# Side-chain changes in a minibinder against a STAS domain

The target, from a STAS domain-containing protein of Phycisphaerae: MQPDSTGQSMFVTPRVEGRCLTLRLRGPSINERESFIITTEAAKSIEAADDVCAFLVLDMQEISFISSMGIGMLLDLRKRATARKMKIVLANVGDQLNTLLSIVKLEKLLSVCNSERDLKRALR

The starting minibinder, 87 residues long: MSSALEALSEEDLEEIKTILDIFVRLAPYEASNNSKDKGKGKELQLQINIGAAIRVVKRQFKIDPDNENVYEVLKELFDRLYPEEVQ

Predicted starting complex, target first:
């Protein structure tokens, strides 16, 4: 609940594994303040990523709602990933959030995965 | 003529439409359900989301923020796409 002694950002936890830069986004909601901080921190990770990274994976397991500001953030991250030749993928999207993102048709612009099978297909 | 407007391809315009559509569809799910202001809250949220979409488009297509024509073009595109949503 409280940040550890490191004092690191509470909104984005980066991890690199193989060809994936994975950013876990802290929830439960992504509104205006979270969107700004996440964009700023994620941009640093995307710019620093090794050229072998082919995927920007956003781990959404903690996220149950996203505002218009959060959608704007996702689209900004999509463009930054594309500029680095990385495909953006939303991973571990829960059922409630998946329903919302499907209604707004976000899948037209980026991969939305709510199962391990979806994720394995998106990472090919 | 604005060089930003001349730089937009047909593919770019289609992506802009998709972005606008996403933000418009999101508005009802963001609006507060206050029984006193239910209709007003949804219209306000729609206007907020149109503004957010315009800001995203300006950033992503590197449109000059000082280009006064860009806002009018994007608003006109939205008005054509969603004529019942304009008030």
């Amino acid at each position: 609940m409280q940040p550890d002694s490191t004092g690191q950002s509470m909104f984005v936890t980066p991890r690199v594994e193989g060809r994936c830069l994975t950013l876990r986004l802290r929830g439960p909601s992504i509104n205006e303040r979270e969107s700004f901080i996440i964009t700023t921190e994620a941009a640093k990770s995307i710019e620093a990523a090794d050229d072998v990274c082919a995927f920007l994976v956003l781990d959404m397991q903690e996220i149950s709602f996203i505002s218009s500001m959060g959608i704007g953030m996702l689209l900004d991250l999509r463009k930054r990933a594309t500029a680095r030749k990385m495909k953006i993928v939303l991973a571990n999207v829960g059922d409630q959030l998946n329903t919302l993102l499907s209604i707004v048709k976000l899948e037209k612009l980026l991969s939305v995965c709510n199962s391990e099978r979806d994720l394995k297909r998106a990472l090919r | 003529m604005s060089s930003a407007l001349e730089a937009l391809s047909e593919e770019d315009l289609e992506e802009i439409k998709t972005i606008l559509d996403i933000f418009v569809r999101l508005a009802p799910y963001e609006a507060s359900n206050n029984s006193k202001d239910k209709g007003k809250g949804k219209e306000l949220q729609l206007q907020i989301n149109i503004g957010a979409a315009i800001r995203v488009v300006k950033r992503q297509f590197k449109i000059d923020p000082d280009n006064e024509n860009v806002y009018e073009v994007l608003k006109e595109l939205f008005d054509r796409l969603y004529p019942e949503e304009v008030q």

The site was mostly helical. Target residues Ile71, Leu75, Leu100, Ile103, Val104, Leu106 and Leu109 formed a hydrophobic surface, accompanied by Ser67, Ser68, Met69 and Gly72 and by the charged Asp76, Arg78, Lys79, Lys105 and Lys108. The binder's first helix lay along the hydrophobic residues, while its second ran from target Ser68 toward Lys79.

All structures and binding outcomes described here came from computation, and none was measured. Each step applied mutations to the current lead, meaning the best binder design up to that point.

## Step 1. Positions 15 and 22

In the first helix, glutamate 15 was changed to threonine and isoleucine 22 to methionine. Glu15 had formed salt bridges with target Arg78 and Lys79, and Ile22 had rested against target Val104, Leu106 and Leu109. The predicted call was no real difference, and the lead was kept.

Thr15 only grazed target Leu109, while Met22 retained the hydrophobic contacts and added target Ile71. The salt bridges may have contributed little, or methionine may have offset their loss.

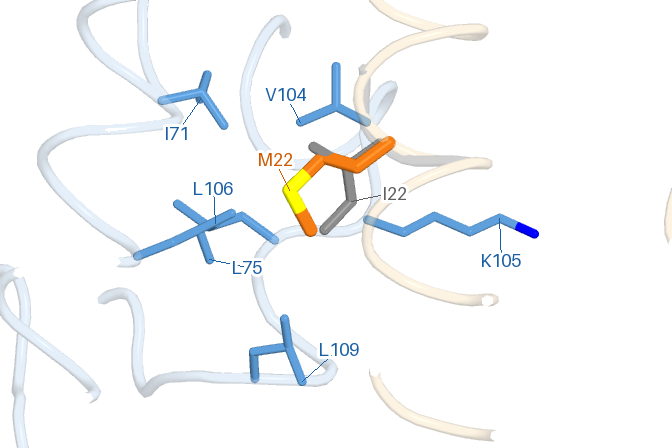
Isoleucine 22 to methionine near target Ile71, Val104, Leu106 and Leu109, with the old side chain gray, the new one orange and target residues blue. In every panel, a dashed line is a polar contact in that particular model; the text counts only contacts that most of the models share.

## Step 2. Positions 15 and 23

Glutamate 15, the partner of target Arg78 and Lys79, was changed to glutamine, and phenylalanine 23, which touched target Ser68, Ile71 and Leu75, to asparagine. Computational scoring placed the variant far below the current lead.

No reliable binding arrangement emerged. Because position 15 had already tolerated a neutral residue, removal of the large hydrophobic ring was the likelier cause.

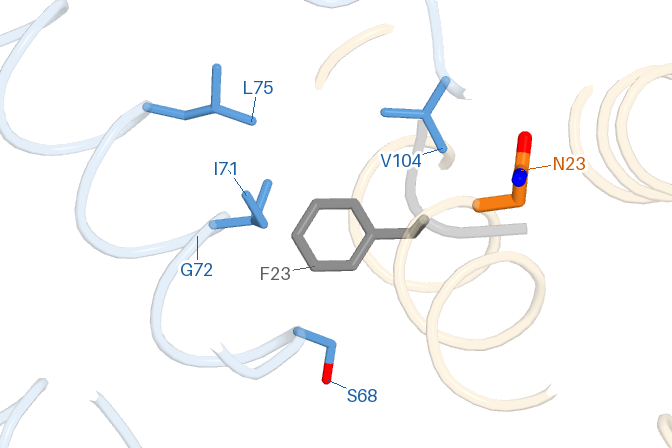
Phenylalanine 23 to asparagine, with target Ser68, Ile71 and Leu75.

## Step 3. Positions 18 and 62

Threonine 18 was changed to isoleucine and lysine 62 to asparagine. Thr18 had lain against target Lys108 and Leu109, whereas Lys62, in a loop, had no stable contact. Of the two designs, the better predicted binder was the variant, which became the current lead.

Ile18 kept the same partners, Asn62 formed a hydrogen bond with target Lys79, and binder Val56 eased away from target Leu75. Isoleucine plausibly suited the leucine and the lysine's hydrocarbon stem better than threonine had, although either mutation could have supplied the gain.

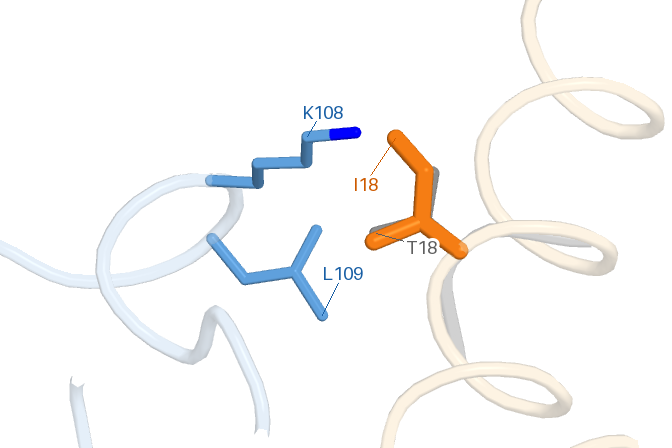
Threonine 18 to isoleucine beside target Lys108 and Leu109.

## Step 4. Positions 52, 56 and 83

Alanine 52 was changed to valine, valine 56 to threonine and proline 83 to lysine. In the second helix, Ala52 had only brushed target Ser68, and Val56 target Gly72 and Leu75; Pro83, in the third, had no lasting contact. The mutations left the design a stronger predicted binder, and all three were carried forward.

Val52 fitted against target Ser68 and Met69, Thr56 settled against target Leu75, and Lys83 stayed out of the interface. Closer packing along the second helix was a likely explanation, but no mutation was isolated.

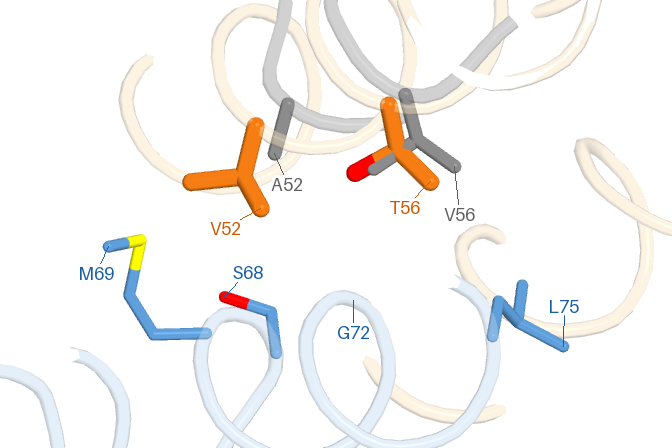
Alanine 52 to valine and valine 56 to threonine, with target Ser68, Met69, Gly72 and Leu75.

## Step 5. Positions 23 and 52

Phenylalanine 23, then against target Ser68 and Ile71, was changed to serine, and valine 52, against target Ser68 and Met69, to glutamine. The variant's affinity was estimated to be far lower than that of the current lead.

The binder could not be placed with confidence. Both mutations put polar groups where nonpolar side chains had packed, probably loosening the hold around target Ser68.

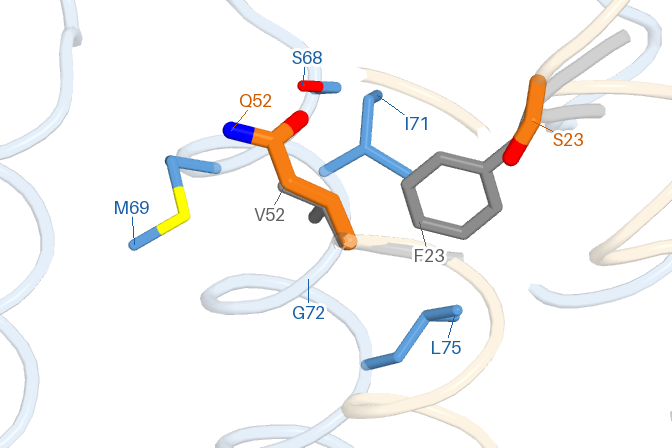
Valine 52 to glutamine and phenylalanine 23 to serine, overlaid on the earlier design's pose near target Ser68, Met69 and Ile71.

## Step 6. Positions 3 and 60

Serine 3, a loop residue outside the interface, was changed to lysine, and glutamine 60 to asparagine. Gln60 had leaned on target Leu75 and hydrogen-bonded to its backbone and to target Asp76. Checked in silico, the pair looked about neutral and was not adopted.

Lys3 found no partner. The shorter Asn60 kept the Asp76 bond but lay against target Lys79. Binder Glu15 gained a salt bridge to that lysine and Phe23 reached target Leu75, while binder Arg59 and Asn62 lost hydrogen bonds to the lysine. These exchanges may have cancelled out.

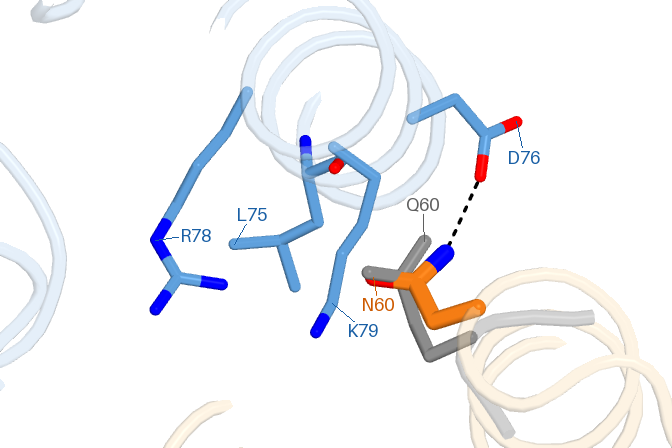
Glutamine 60 to asparagine near target Leu75, Asp76 and Lys79.

## Step 7. Positions 22, 23 and 62

Isoleucine 22 was changed to tyrosine, phenylalanine 23 to tryptophan and asparagine 62 to glutamine. On the target, Ile22 had touched Val104, Leu106 and Leu109, Phe23 had touched Ser68 and Ile71, and Asn62 had bonded to Lys79. The predicted call was far worse.

No dependable complex was obtained. Two enlarged neighbouring side chains may have overfilled the hydrophobic site.

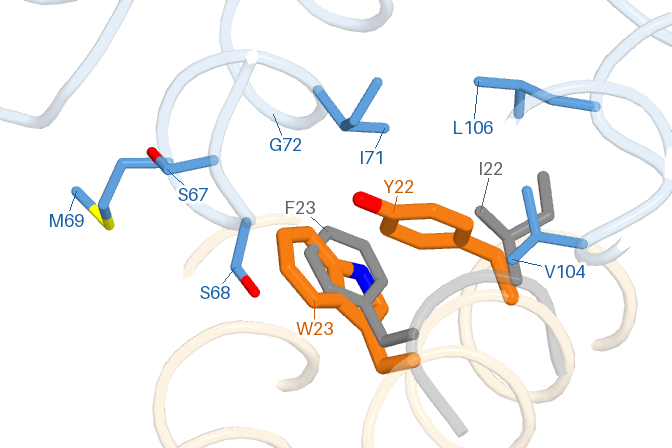
Isoleucine 22 to tyrosine and phenylalanine 23 to tryptophan, with target Ser68, Ile71, Val104 and Leu106.

## Step 8. Positions 45 and 60

Glutamine 45, in the second helix without a target partner, was changed to tyrosine, and glutamine 60, which engaged target Leu75 and Asp76, to asparagine. Computational scoring placed the variant above the current lead, and both mutations were retained.

Asn60 again bonded to target Asp76 and lay against Lys79, and binder Glu15 and Phe23 made the same gains as in step 6. Binder Leu26 and Glu30 lost some contacts. Comparison with step 6 pointed toward Tyr45, but it made no persistent target contact, so the contacts did not explain the improvement.

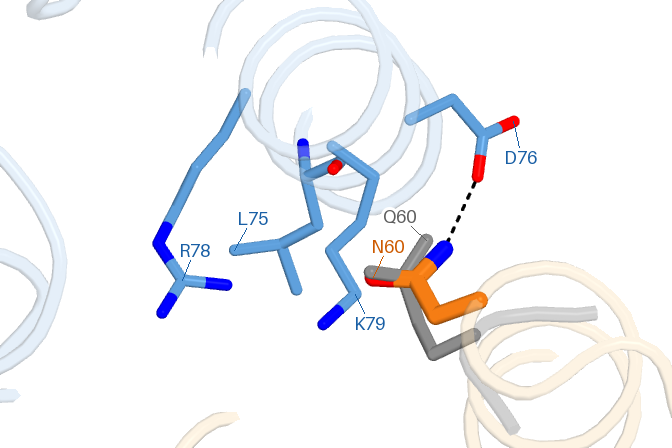
Glutamine 60 to asparagine, with target Leu75, Asp76, Arg78 and Lys79.

## Step 9. Positions 29 and 61

Tyrosine 29, which covered target Leu100 and Ile103, was changed to phenylalanine, and phenylalanine 61, which skimmed target Lys79, to lysine. Of the two designs, the better predicted binder was by far the current lead.

Phe29 kept both partners, and Lys61 had none. Binder Glu15, Phe23 and Val52 lost their respective links to target Lys79, Leu75 and Ser68. Lysine may have disturbed the binder's own packing or repelled target Lys79, although a role for the tyrosine hydroxyl was not excluded.

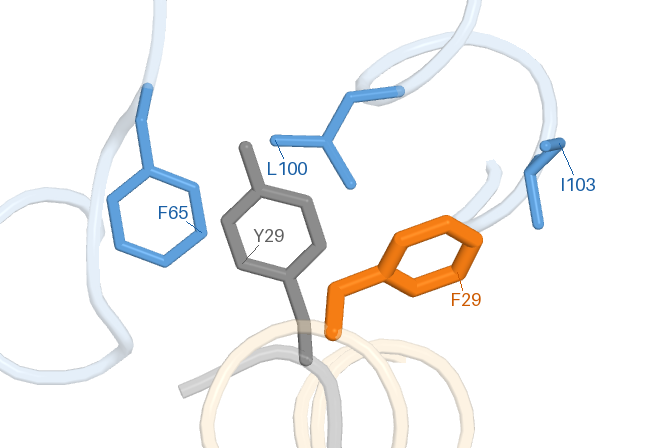
Tyrosine 29 to phenylalanine near target Phe65, Leu100 and Ile103, with the old binder overlaid on the new pose.

## Step 10. Positions 22 and 59

Isoleucine 22, against target Val104 and Leu106, was changed to glutamine, and arginine 59, salt-bridged to target Asp76, to asparagine. The pair left the design a much weaker predicted binder.

Gln22 stayed in the hydrophobic patch and hydrogen-bonded to the backbone of target Val104 and Lys105, while Asn59 scarcely reached target Asp76. The new bonds probably failed to repay the burial of an amide and the loss of the charge pair.

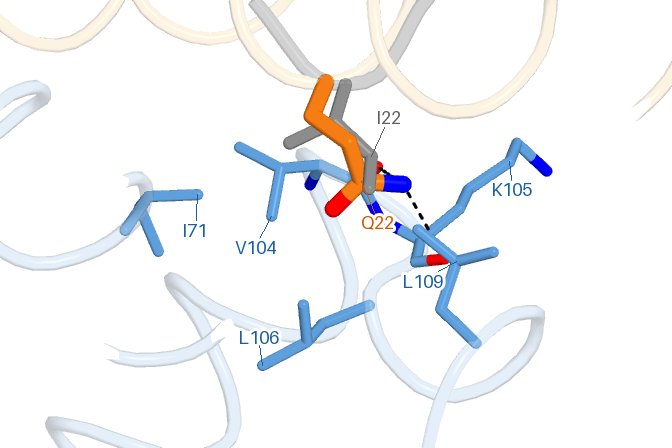
Isoleucine 22 to glutamine among target Val104, Lys105, Leu106 and Leu109.

## Step 11. Positions 15, 76 and 79

On the binder, glutamate 15 was changed to aspartate, glutamate 76 to glutamine and aspartate 79 to leucine. Only Glu15 had engaged the target, at Arg78 and Lys79. The variant's affinity was estimated to be close to that of the current lead, which was kept.

Neither Asp15 nor the two third-helix residues held a target contact. This suggested that the salt bridges were dispensable, as charge pairs exposed to water often are.

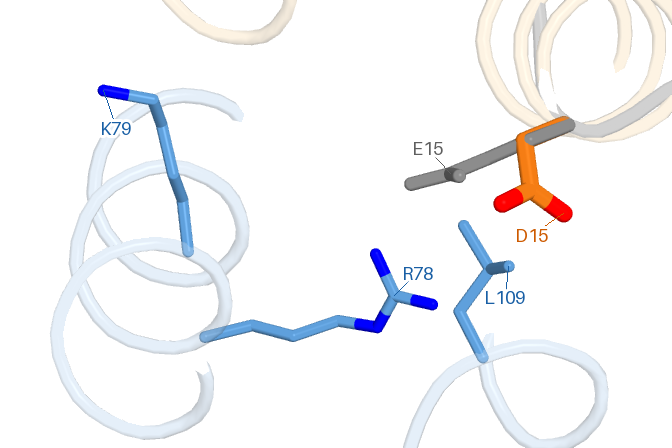
Glutamate 15 to aspartate, with target Arg78, Lys79 and Leu109.

## Step 12. Positions 52 and 59

Valine 52, against target Ser68 and Met69, was changed to threonine, and arginine 59, paired with target Asp76, to lysine. Checked in silico, the variant looked like a downgrade.

Thr52 retained only Met69, and Lys59 made just glancing contact with Asp76. The mutations preserved shape and charge respectively, so valine's nonpolar surface, arginine's reach, or both appeared to matter.

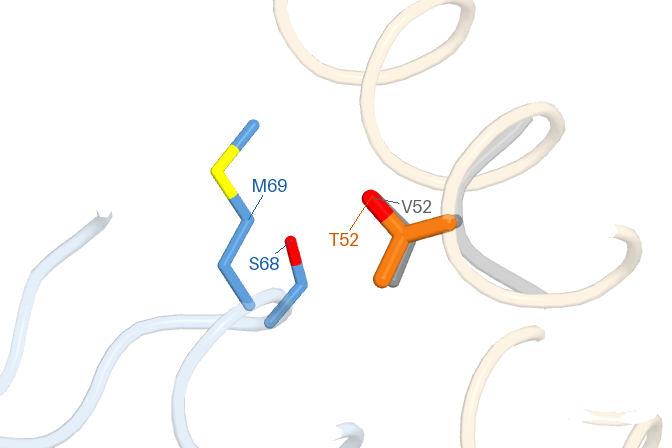
Valine 52 to threonine beside target Ser68 and Met69.

## Step 13. Positions 15, 28 and 30

Glutamate 15 was changed to aspartate, proline 28 to isoleucine and glutamate 30 to arginine. Glu15 had paired with target Arg78 and Lys79, Pro28 had no partner, and Glu30 had bonded to the backbone of target Ser68. The predicted call was little difference, and the lead stood.

Asp15 kept the Arg78 bridge, and Ile28 remained unengaged. Arg30 lay against target Phe65 and bonded to the backbone of target Ile66, perhaps substituting one peripheral contact for another.

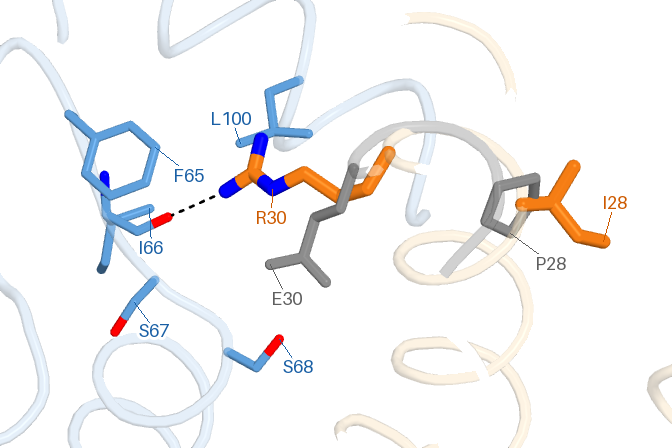
Glutamate 30 to arginine and proline 28 to isoleucine, with target Phe65, Ile66 and Ser68.

## Step 14. Positions 25 and 59

Arginine 25 was changed to methionine and arginine 59 to phenylalanine. Arg25 had touched target Val104 and the similarly charged Lys105, and Arg59 had paired with target Asp76. Computational scoring placed the variant far below the current lead.

Its position on the target was uncertain. Any relief of charge repulsion was apparently outweighed, possibly because phenylalanine could not form the salt bridge.

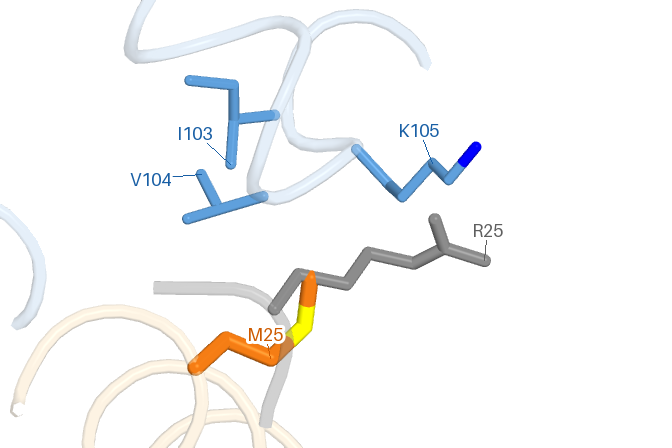
Arginine 25 to methionine near target Ile103, Val104 and Lys105.

## Step 15. Positions 23 and 52

Phenylalanine 23 and valine 52 were each changed to asparagine. Together they had covered target Ser68, Met69, Ile71 and Leu75. Of the two designs, the current lead was predicted to bind much better.

Asn23 hydrogen-bonded to target Ser68 and Asn52 touched target Met69, but the binder shifted, and its Ile18 left target Lys108 and Leu109. New polar links to target Glu32 and Ser35 seemed a poor substitute for hydrophobic packing.

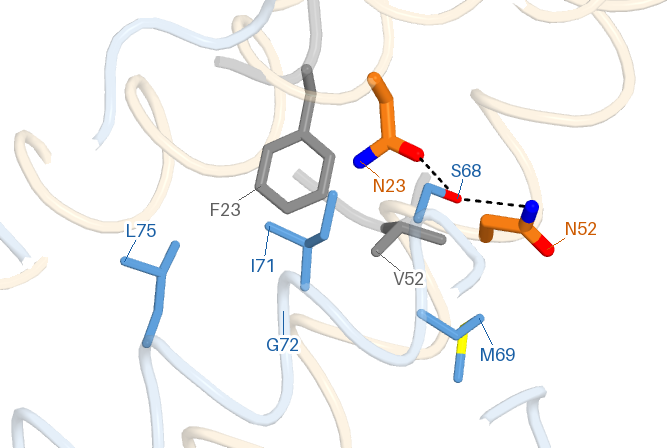
Phenylalanine 23 and valine 52 to asparagine, with target Ser68, Met69, Ile71 and Leu75.

## Step 16. Positions 25 and 48

Arginine 25, against target Val104 and Lys105, was changed to tyrosine, and isoleucine 48, which grazed target Ser68, to phenylalanine. The mutations left the design a weaker predicted binder.

Tyr25 kept only Val104, and Phe48 reached target Met69. Arginine's flexible stem may have fitted better than a ring, or Phe48 may have crowded its surroundings.

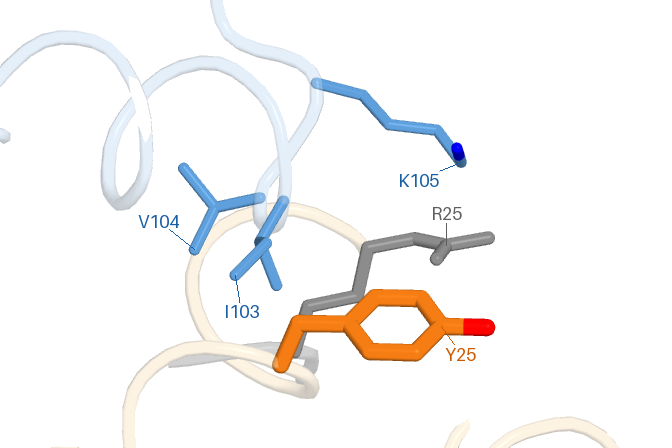
Arginine 25 to tyrosine beside target Ile103, Val104 and Lys105.

## Step 17. Positions 50, 69 and 70

Isoleucine 50 was changed to leucine, asparagine 69 to glutamate and valine 70 to tyrosine. None of these second- and third-helix residues had consistently touched the target. Affinity was estimated to be close to that of the current lead, which was kept.

The replacements also stayed outside the interface, which probably explained the outcome.

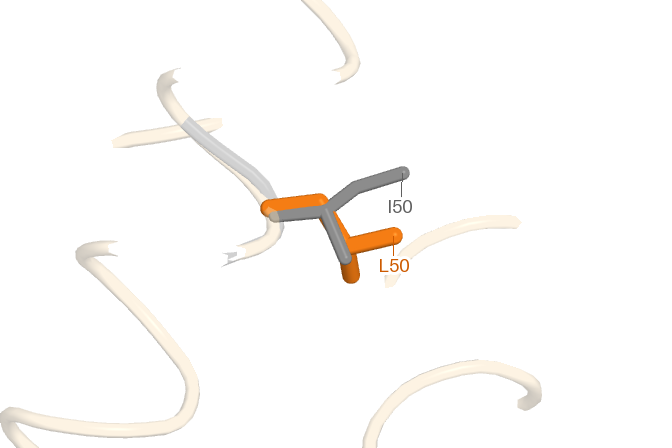
Isoleucine 50 to leucine, with no target residue near enough to be drawn.

## Step 18. Positions 23, 56 and 60

Phenylalanine 23 was changed to histidine, threonine 56 to valine and asparagine 60 to alanine. On the target, Phe23 had touched Ser68, Ile71 and Leu75, Thr56 had touched Leu75, and Asn60 had engaged Asp76 and Lys79. Checked in silico, the variant looked like a large downgrade.

His23 lost target Leu75, Val56 met target Gly72 instead of Leu75, and Ala60 gave up the hydrogen bond to target Asp76. Reduced cover of the leucine and the missing bond probably both contributed.

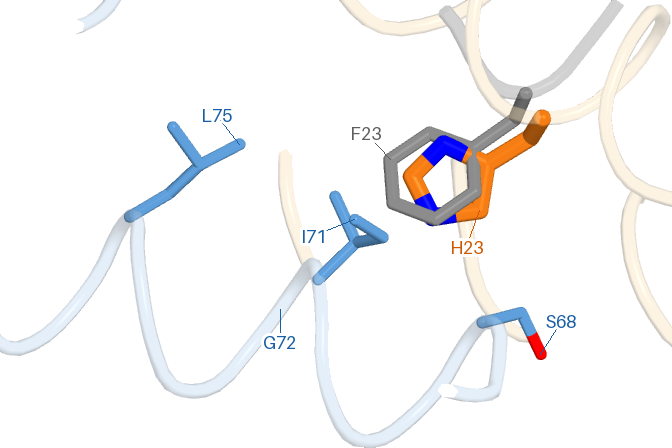
Phenylalanine 23 to histidine, with target Ser68, Ile71, Gly72 and Leu75.

## The resulting design and the target's preferences

The best design was the lead from step 8, predicted to bind far better than the start and modelled with a confident interface. It carried the new residues Ile18, Tyr45, Val52, Thr56, Asn60, Asn62 and Lys83.

Its sequence: MSSALEALSEEDLEEIKIILDIFVRLAPYEASNNSKDKGKGKELYLQINIGVAIRTVKRNFNIDPDNENVYEVLKELFDRLYKEEVQ

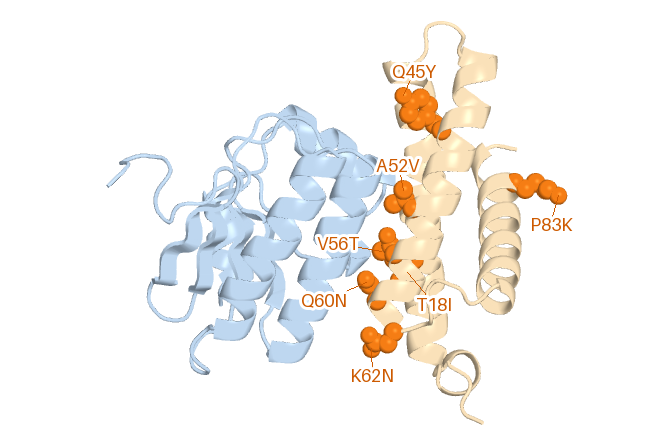
The whole complex, with the target pale blue, the binder pale orange and side chains that differ from the start as orange spheres.

The predictions favored a hydrophobic first-helix face, with binder Ile18, Ile19, Ile22, Phe23, Leu26 and Tyr29 covering the target's nonpolar surface. Position 23 appeared to need phenylalanine, and position 22 a nonpolar, nonaromatic chain such as isoleucine or methionine. On the second helix, they favored Val52 against target Ser68 and Met69, Thr56 against target Leu75, and Arg59 and Asn60 as partners for target Asp76.

Because mutations came in groups, these preferences remained inferences. The predictions disfavored variants with polar residues at binder positions 22, 23 or 52, larger rings at 22 and 23, lysine at 61, or replacements for Arg25 or Arg59. Binder Glu15, Glu30 and the tested third-helix positions were more tolerant. Overall, the models favored preserving close hydrophobic packing over trading it for extra hydrogen bonds.